Scientist: Which surface of the target does this nanobody cover? The target is [ribosomal protein bS18]-alanine N-acetyltransferase from Campylobacter.

Target sequence: MLNLQQANLSDISELCELENSVFDEFNFPLSKANFRYHIQKNYLIKAVYDEQIWGYILVLIKFKVPRIYSLAVSNKARGKGVGKALIQKVCDDFVRLRLEVRADNQNAISLYEKFGFKTQKIIKNYYPDSCDALEMTKAQDAF

Starting binder: DVQLVESGGGLVQPGGSLRLSCAASESIFRLSVMAWYRQGPGEQRELVAVIYITGTAKYADSVKGRFTISRDNAKNMVYLLMSNLRPEDTAVYYCNRLNGTPWGQGTQVTVSS

In silico complex, binder last:
Amino acid sequence: MLNLQQANLSDISELCELENSVFDEFNFPLSKANFRYHIQKNYLIKAVYDEQIWGYILVLIKFKVPRIYSLAVSNKARGKGVGKALIQKVCDDFVRLRLEVRADNQNAISLYEKFGFKTQKIIKNYYPDSCDALEMTKAQDAF
Amino acid sequence: DVQLVESGGGLVQPGGSLRLSCAASESIFRLSVMAWYRQGPGEQRELVAVIYITGTAKYADSVKGRFTISRDNAKNMVYLLMSNLRPEDTAVYYCNRLNGTPWGQGTQVTVSS
């Protein structure tokens, strides 16, 4: 059974292993120090299956509109709905959200659109390889 | 192990005010959307107010303008300030994380005409 839990400090090494397996240098993978900071000061949820971390989502909550900063899903968890579960959890927990996504990542764009995110603007040359970003936003509430 | 403790209920006249308090364990409170629910006699428990992690509050239409939810993250406390109370507000009031279980014992609010 997939279980969504708040990350804790004992998870840092496993989170870093996942991070480095999913992201290359052009995506600025989070360090152990970054995970320690975000576990303590931001919103970091892990997806756990069979006592293993299969994914995580990080939301920066110190902005006026909380920002989905990172979403990682293990390759072994592909097709098991981990990414959708993490996004749904975040959508349930925040009235407003924003994110930046690579303009060439149609799969991620389509997924966010299915959750009701809408493109607000294009940010030219946002990524280190000069790829543009789409800024997307969503709003909802419990009522 | 008791993880949610509601307090501050009581008997009040119509038009009166009460302030409910909820002490939550850190494991429930940390990074959680917190809510107040109520259950009137013979009724299902209903969502009354919600306070999101960032401090944004939302309310059921029946209590808008009369109730105020707030949170104190340093103390792991959630509050519900109820003003201009009506007999229809008579219920046991519960706090929890949004869509959470299990429940505390709640606190009785009785508005007597």

Colleague: It covers a patch running from target Gln6 and Tyr43, both on strands, across Asp93, Phe94 and Val95 to the tail ending in Phe143. None of these binders has been made or assayed; structures and outcomes alike are predictions. Numbering is sequential along each chain, not by an antibody scheme.

Scientist: The first step is Ile28Thr in the binder's CDR1 loop, where isoleucine makes no lasting contact. Is that a better binder?

Colleague: Yes, it's predicted to be better, and it becomes the parent sequence. Thr28 rests against target Gln6 and hydrogen-bonds to it, so a small polar side chain probably suits that amide.

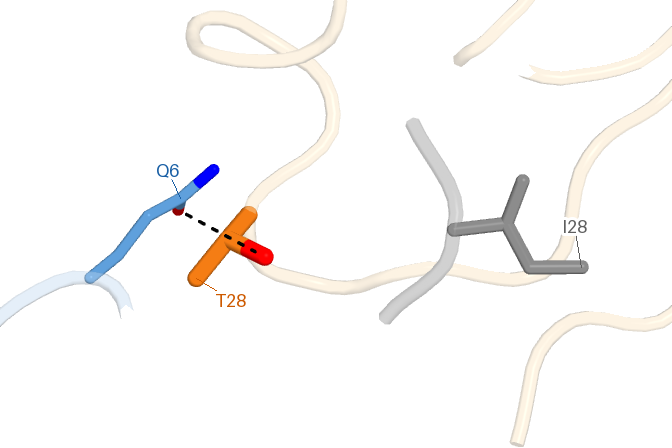
Ile28Thr beside target Gln6, with the old side chain gray, the new one orange and target residues blue. Here and below, any dashes link polar atoms that lie close in one sampled model; the text goes by what most predictions agree on, which may be fewer bonds.

Scientist: How do Thr28Leu, Leu31Tyr and Tyr52Arg fare together? Thr28 and Leu31 touch target Gln6, and Leu31 also Tyr43. Tyr52, in CDR2, lies against target Asp93, Phe94, Val95 and Asp141, and hydrogen-bonds to Ala142's backbone.

Colleague: Far worse than the parent sequence, by prediction, with no reliable placement on the target. Losing both the threonine hydroxyl and the central aromatic ring may contribute.

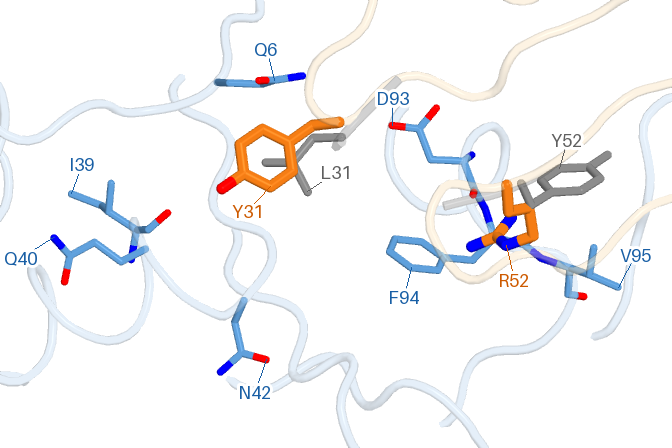
Tyr52Arg and Leu31Tyr with target Gln6, Asp93, Phe94 and Val95.

Scientist: What would you anticipate from Tyr52Trp alone, replacing that ring beside target Phe94?

Colleague: A large predicted decline. The binding arrangement is uncertain, though perhaps the bigger ring fits poorly among these particular neighbours.

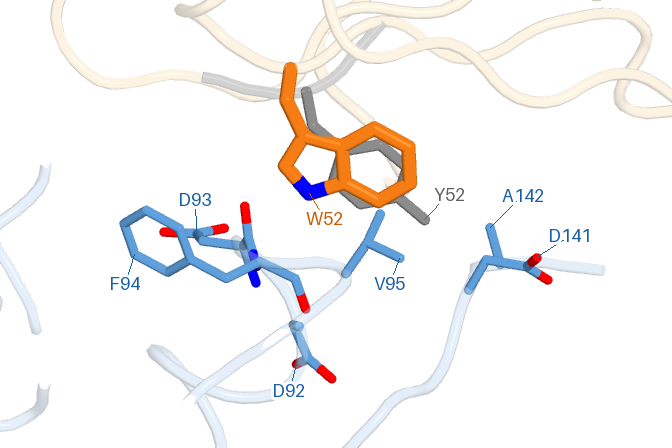
Tyr52Trp with target Asp93, Phe94, Val95 and Ala142.

Scientist: In CDR1, Arg30 hydrogen-bonds to the target backbone at Ile39, Gln40 and Asn42, while Leu31 meets target Gln6 and Tyr43. Do Arg30Phe and Leu31Ile make a better binder?

Colleague: No, a much poorer one is predicted, without a dependable pose. Phenylalanine's side chain cannot donate hydrogen bonds to backbone carbonyls, which may be part of the cost.

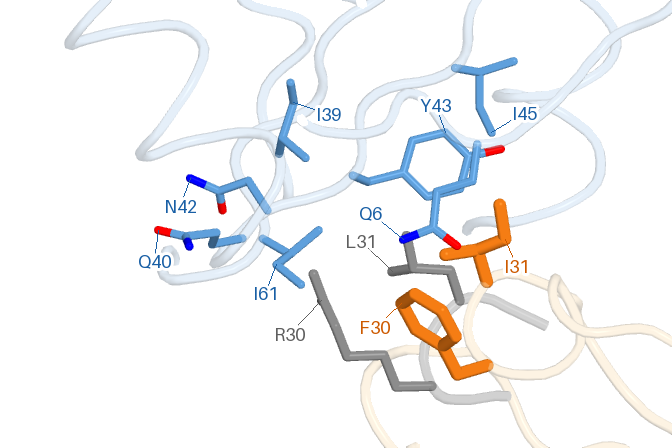
Arg30Phe and Leu31Ile with target Gln6, Ile39, Gln40, Asn42 and Tyr43.

Scientist: How does Leu31Asn fare with Thr56Trp? Leu31 leans on target Gln6 and Tyr43, and CDR2's Thr56 on target Val95.

Colleague: It's computed to fare far worse, and its contacts are unresolved. Asparagine may be too polar to replace leucine, or tryptophan too bulky to replace threonine.

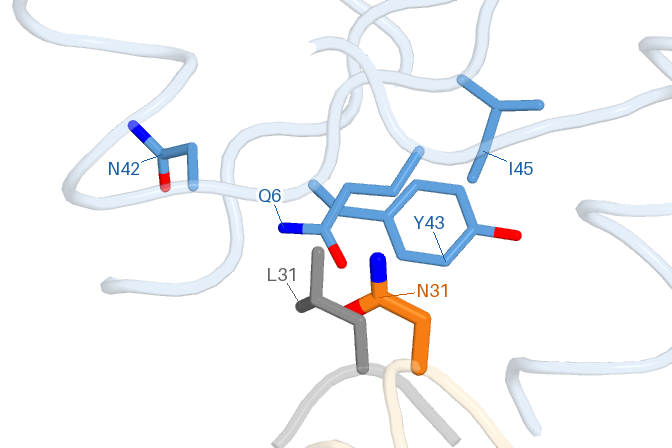
Leu31Asn with target Gln6 and Tyr43.

Scientist: What do you expect from Glu26Ala, Leu31Thr and Ile53Leu? CDR1's Glu26 has no regular partner, while Leu31 and CDR2's Ile53 share target Tyr43. Ile53 also reaches target Asp93 and Phe94.

Colleague: A steep decline in predicted binding, with no trustworthy pose. Reshaping both side chains around target Tyr43 could spoil the fit.

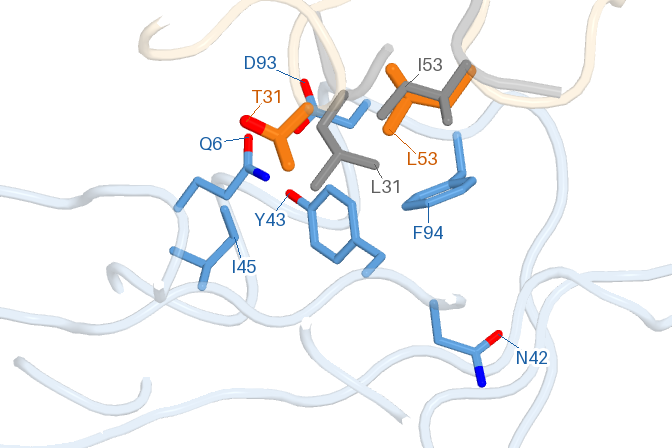
Leu31Thr and Ile53Leu with target Gln6, Tyr43 and Phe94.

Scientist: Is the binder better with Arg30Asn, Ser32Phe and Thr54Ser? Arg30 holds the target backbone, CDR1's Ser32 has no consistent contact, and CDR2's Thr54 touches target Phe94.

Colleague: No, it's modelled as much poorer and can't be placed with confidence. Asparagine may lack arginine's reach, and serine gives up a methyl group near the target's ring.

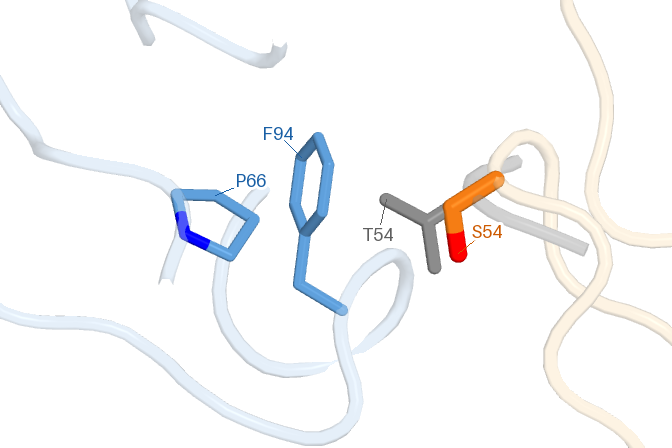
Thr54Ser with target Pro66 and Phe94.

Scientist: How does Ser32Asp fare with Lys58Pro? Ser32 is unengaged, but Lys58 in CDR2 lies along target Val95, Asp141 and Phe143, forming a salt bridge with Asp141.

Colleague: It fares better in the prediction, so both swaps join the parent sequence. Asp32 grazes target Gln6, and Pro58 sits against target Asp141 and Phe143. The salt bridge goes, as does Thr28's packing against Gln6. Proline might stiffen the backbone helpfully, but either swap could be responsible.

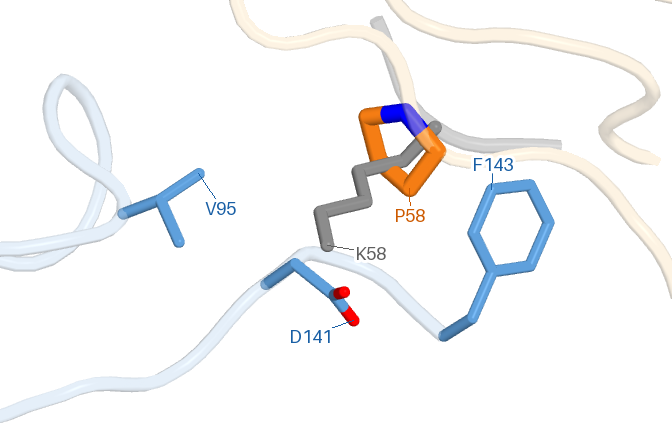
Lys58Pro with target Val95, Asp141 and Phe143.

Scientist: What would you anticipate from Val33Asn in CDR1, where valine rests on target Asp93?

Colleague: A large computed decline. Asn33 keeps that contact and adds a hydrogen bond to Asp93's backbone, but binder Tyr52 loses target Asp141. The new bond may not repay the cost of stripping water from an amide.

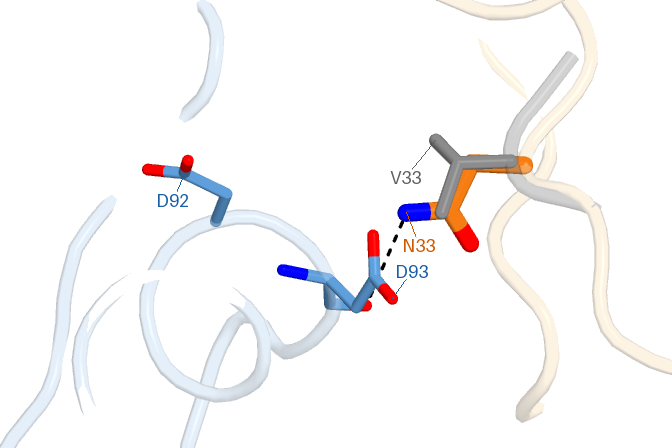
Val33Asn with target Asp92 and Asp93.

Scientist: Do Tyr52Trp, Thr54Val and Ala57Pro, all in CDR2, give a better binder? Tyr52 and Thr54 share target Phe94, while Ala57 has no stable contact.

Colleague: No, it's predicted to be far poorer. No clear pose emerges to explain why, though a proline directly before binder Pro58 might distort the loop.

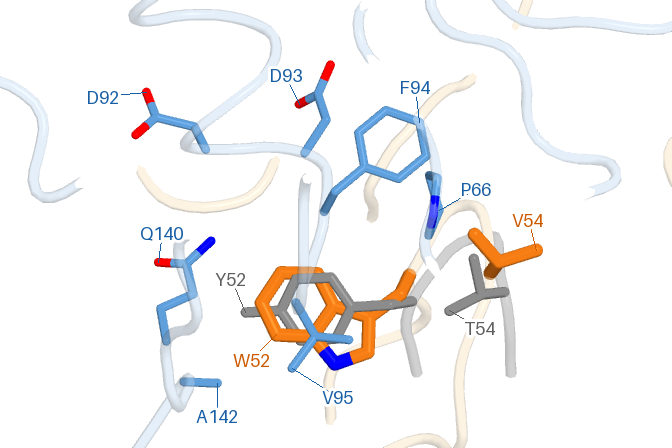
Tyr52Trp and Thr54Val with target Pro66, Phe94 and Ala142.

Scientist: How does Thr54Val fare with Pro58Gln? Thr54 meets target Phe94, and Pro58 target Asp141 and Phe143.

Colleague: Much worse, as modelled, and its position is uncertain. Losing proline's rigidity is one possible cause.

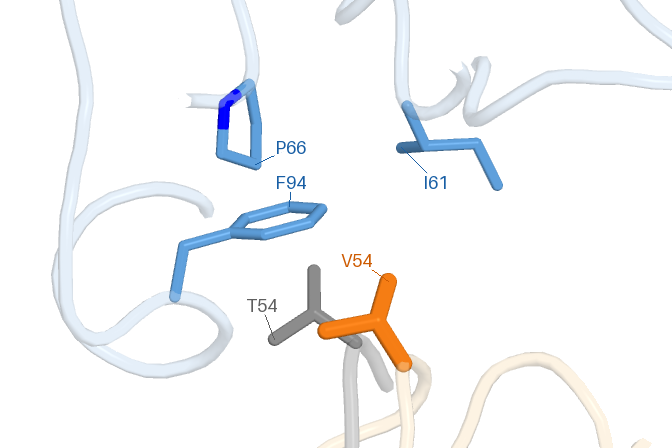
Thr54Val with target Ile61, Pro66 and Phe94.

Scientist: What should I expect from Pro58Gln alone, against those same tail residues?

Colleague: A sharp predicted decline. Gln58 keeps both contacts and hydrogen-bonds to target Ala142's backbone. However, binder Tyr52 loses its own bond there and its contact with Asp141, and Leu98 in the binder's CDR3 parts from Ala142. Glutamine seems to gain its bond at its neighbours' expense.

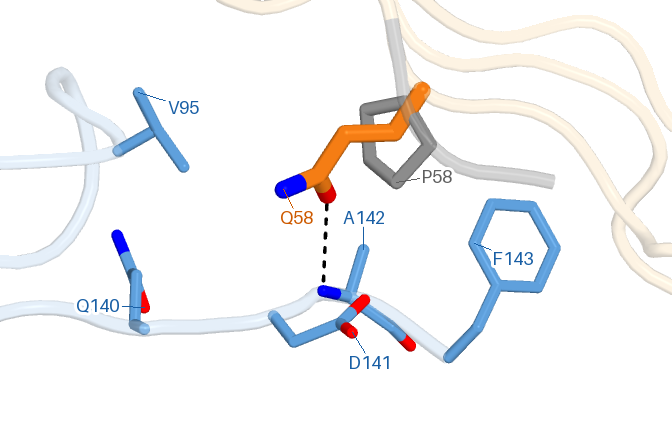
Pro58Gln with target Asp141, Ala142 and Phe143.

Scientist: Is a version with Tyr52Phe, Ile53Val and Tyr59Thr better? Tyr52 bonds to target Ala142, Ile53 touches target Tyr43 and Phe94, and CDR2's Tyr59 just brushes target Phe143.

Colleague: No, predicted binding is much poorer. Phe52 keeps most of the packing but lacks the hydrogen bond, while Val53 and Thr59 retain the old contacts. Binder Thr54 gains target Ile61, but Pro58 loses target Asp141 and Leu98 loses target Ala142. A looser hold on the tail is a plausible cause.

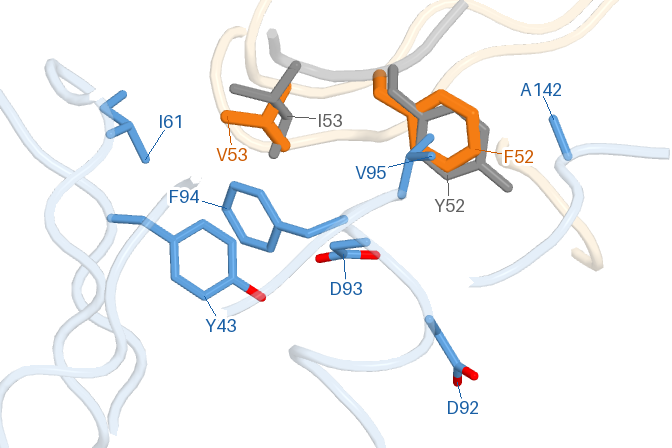
Tyr52Phe and Ile53Val with target Tyr43, Phe94 and Ala142.

Scientist: How do Tyr52Asp, Thr56Val and Leu98Arg fare? Tyr52 covers target Asp93 through Val95, Thr56 touches target Val95, and Leu98 target Ala142.

Colleague: Far worse by prediction, with no convincing pose. Aspartate removes the ring and may be repelled by target Asp93 and Asp141.

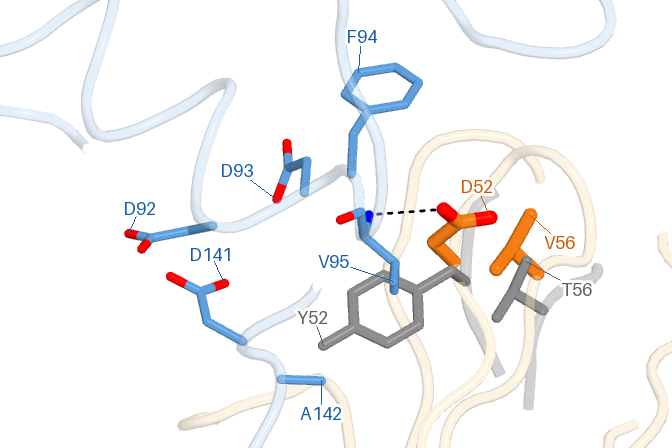
Tyr52Asp and Thr56Val with target Asp93, Val95 and Asp141.

Scientist: What would you anticipate from Asp32Ile, Tyr52Trp and Thr54Val? Asp32 skims target Gln6, Tyr52 bridges the target's Phe94 region and tail, and Thr54 touches Phe94.

Colleague: A predicted improvement, and all three enter the parent sequence. Ile32 still only skims Gln6. Trp52 covers target Asp93, Phe94, Val95 and Ala142, keeping the backbone hydrogen bond, and Val54 nestles against target Ile61, Pro66 and Phe94. Binder Pro58 trades target Asp141 for Ala142, while Thr56 and Leu98 lose their contacts.

Broader hydrophobic packing may help, yet Tyr52Trp scores badly alone in an earlier parent sequence, as does the Trp52 and Val54 pair alongside Asp32 and Pro57. Context appears decisive, in a way the contacts don't explain.

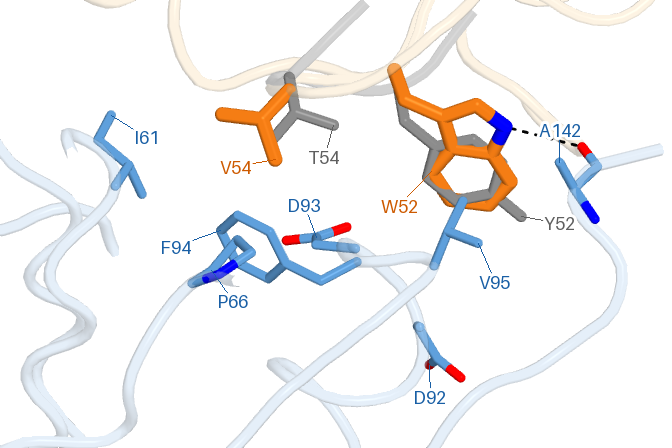
Tyr52Trp and Thr54Val with target Ile61, Pro66, Phe94 and Ala142.

Scientist: Do Leu31Arg, Val50Thr and Ile53Thr make a better binder? Leu31 and Ile53 lie against target Tyr43, and CDR2's Val50 against target Phe143.

Colleague: No, it's computed to be far poorer, with no reliable placement. More polar side chains probably suit those aromatic rings less well.

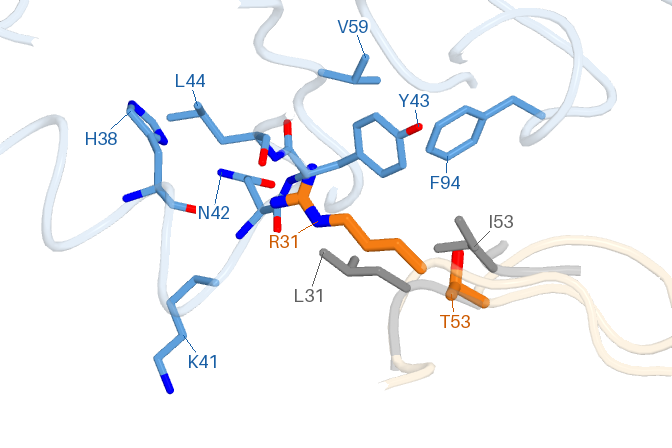
Leu31Arg and Ile53Thr with target Tyr43 and Phe94.

Scientist: How does Trp52His fare with Pro58Ile? Trp52 spans target Asp93 through Val95 and Ala142, and Pro58 meets target Ala142 and Phe143.

Colleague: It's predicted to fare much worse, and the pose is in doubt. Histidine offers less surface and isoleucine frees the backbone, so either could matter.

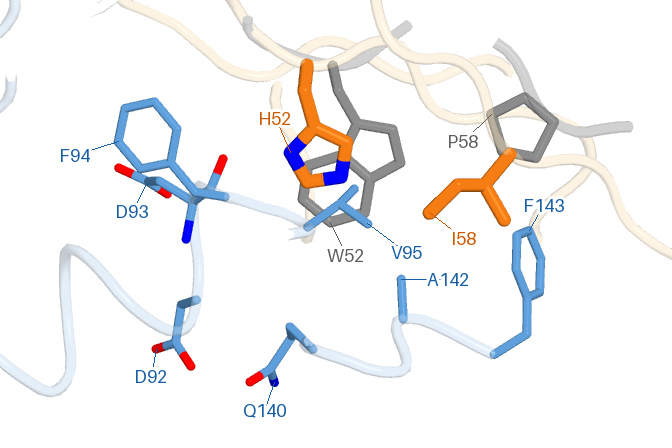
Trp52His and Pro58Ile with target Phe94, Ala142 and Phe143.

Scientist: What do you expect from Glu26Ser, Arg30Leu and Trp52Ile? Glu26 remains unengaged, Arg30 bonds to the target backbone and lies along target Lys41, and Trp52 links target Phe94 and Ala142.

Colleague: A large decline in modelled binding, with no dependable contacts to inspect. Leucine and isoleucine lack side-chain hydrogen-bond donors, which likely weakens both anchors.

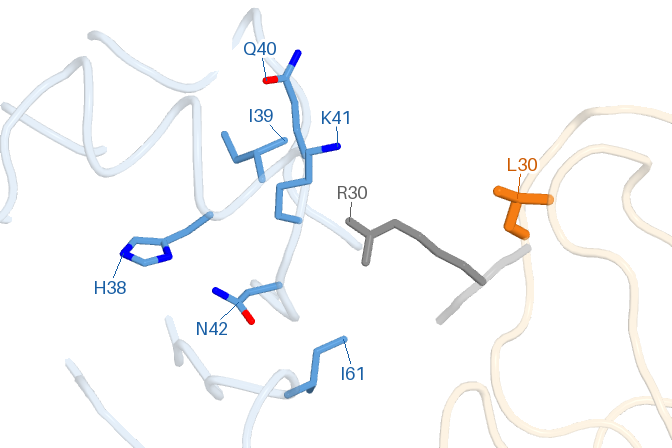
Arg30Leu with target Ile39, Gln40, Lys41 and Asn42.

Scientist: Which design is best overall?

Colleague: The one carrying Ile28Thr, Ser32Ile, Tyr52Trp, Thr54Val and Lys58Pro relative to the start. It's predicted to bind far better than the starting binder, with a confidently modelled interface.

Final sequence: DVQLVESGGGLVQPGGSLRLSCAASESTFRLIVMAWYRQGPGEQRELVAVIWIVGTAPYADSVKGRFTISRDNAKNMVYLLMSNLRPEDTAVYYCNRLNGTPWGQGTQVTVSS

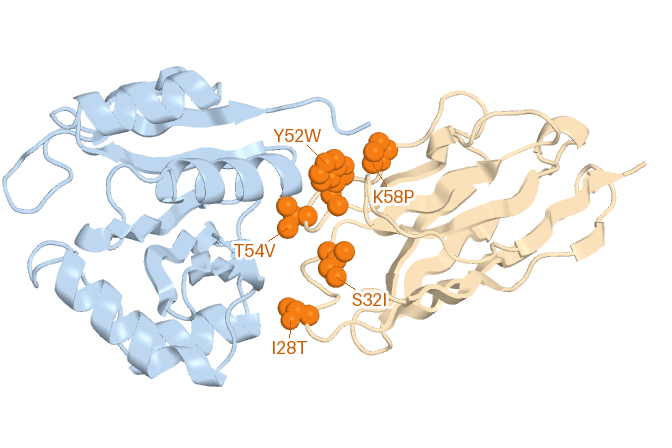
The final complex, with the target pale blue, the binder pale orange and side chains that differ from the start as orange spheres.

Scientist: So what does this target want from a binder?

Colleague: In CDR1, the predictions favor a small hydrogen-bonding Thr28 for target Gln6, a long donor like Arg30 for the backbone around target Gln40, and nonpolar Leu31 and Val33 for target Tyr43 and Asp93.

In CDR2, they favor an aromatic at 52 that can also hydrogen-bond to target Ala142: tyrosine, or tryptophan when accompanied by Ile32 and Val54. Branched, nonpolar Ile53 and Val54 cover the area around target Phe94. Rigid Pro58, Val50 and the framework's Leu47 and Ala60 surround target Phe143.

They disfavor Val33Asn and Pro58Gln, whose new hydrogen bonds come with lost contacts nearby. They also argue against removing Arg30, making the binder's hydrophobic contacts polar, or putting a smaller or charged residue at 52, though that evidence comes from combined swaps.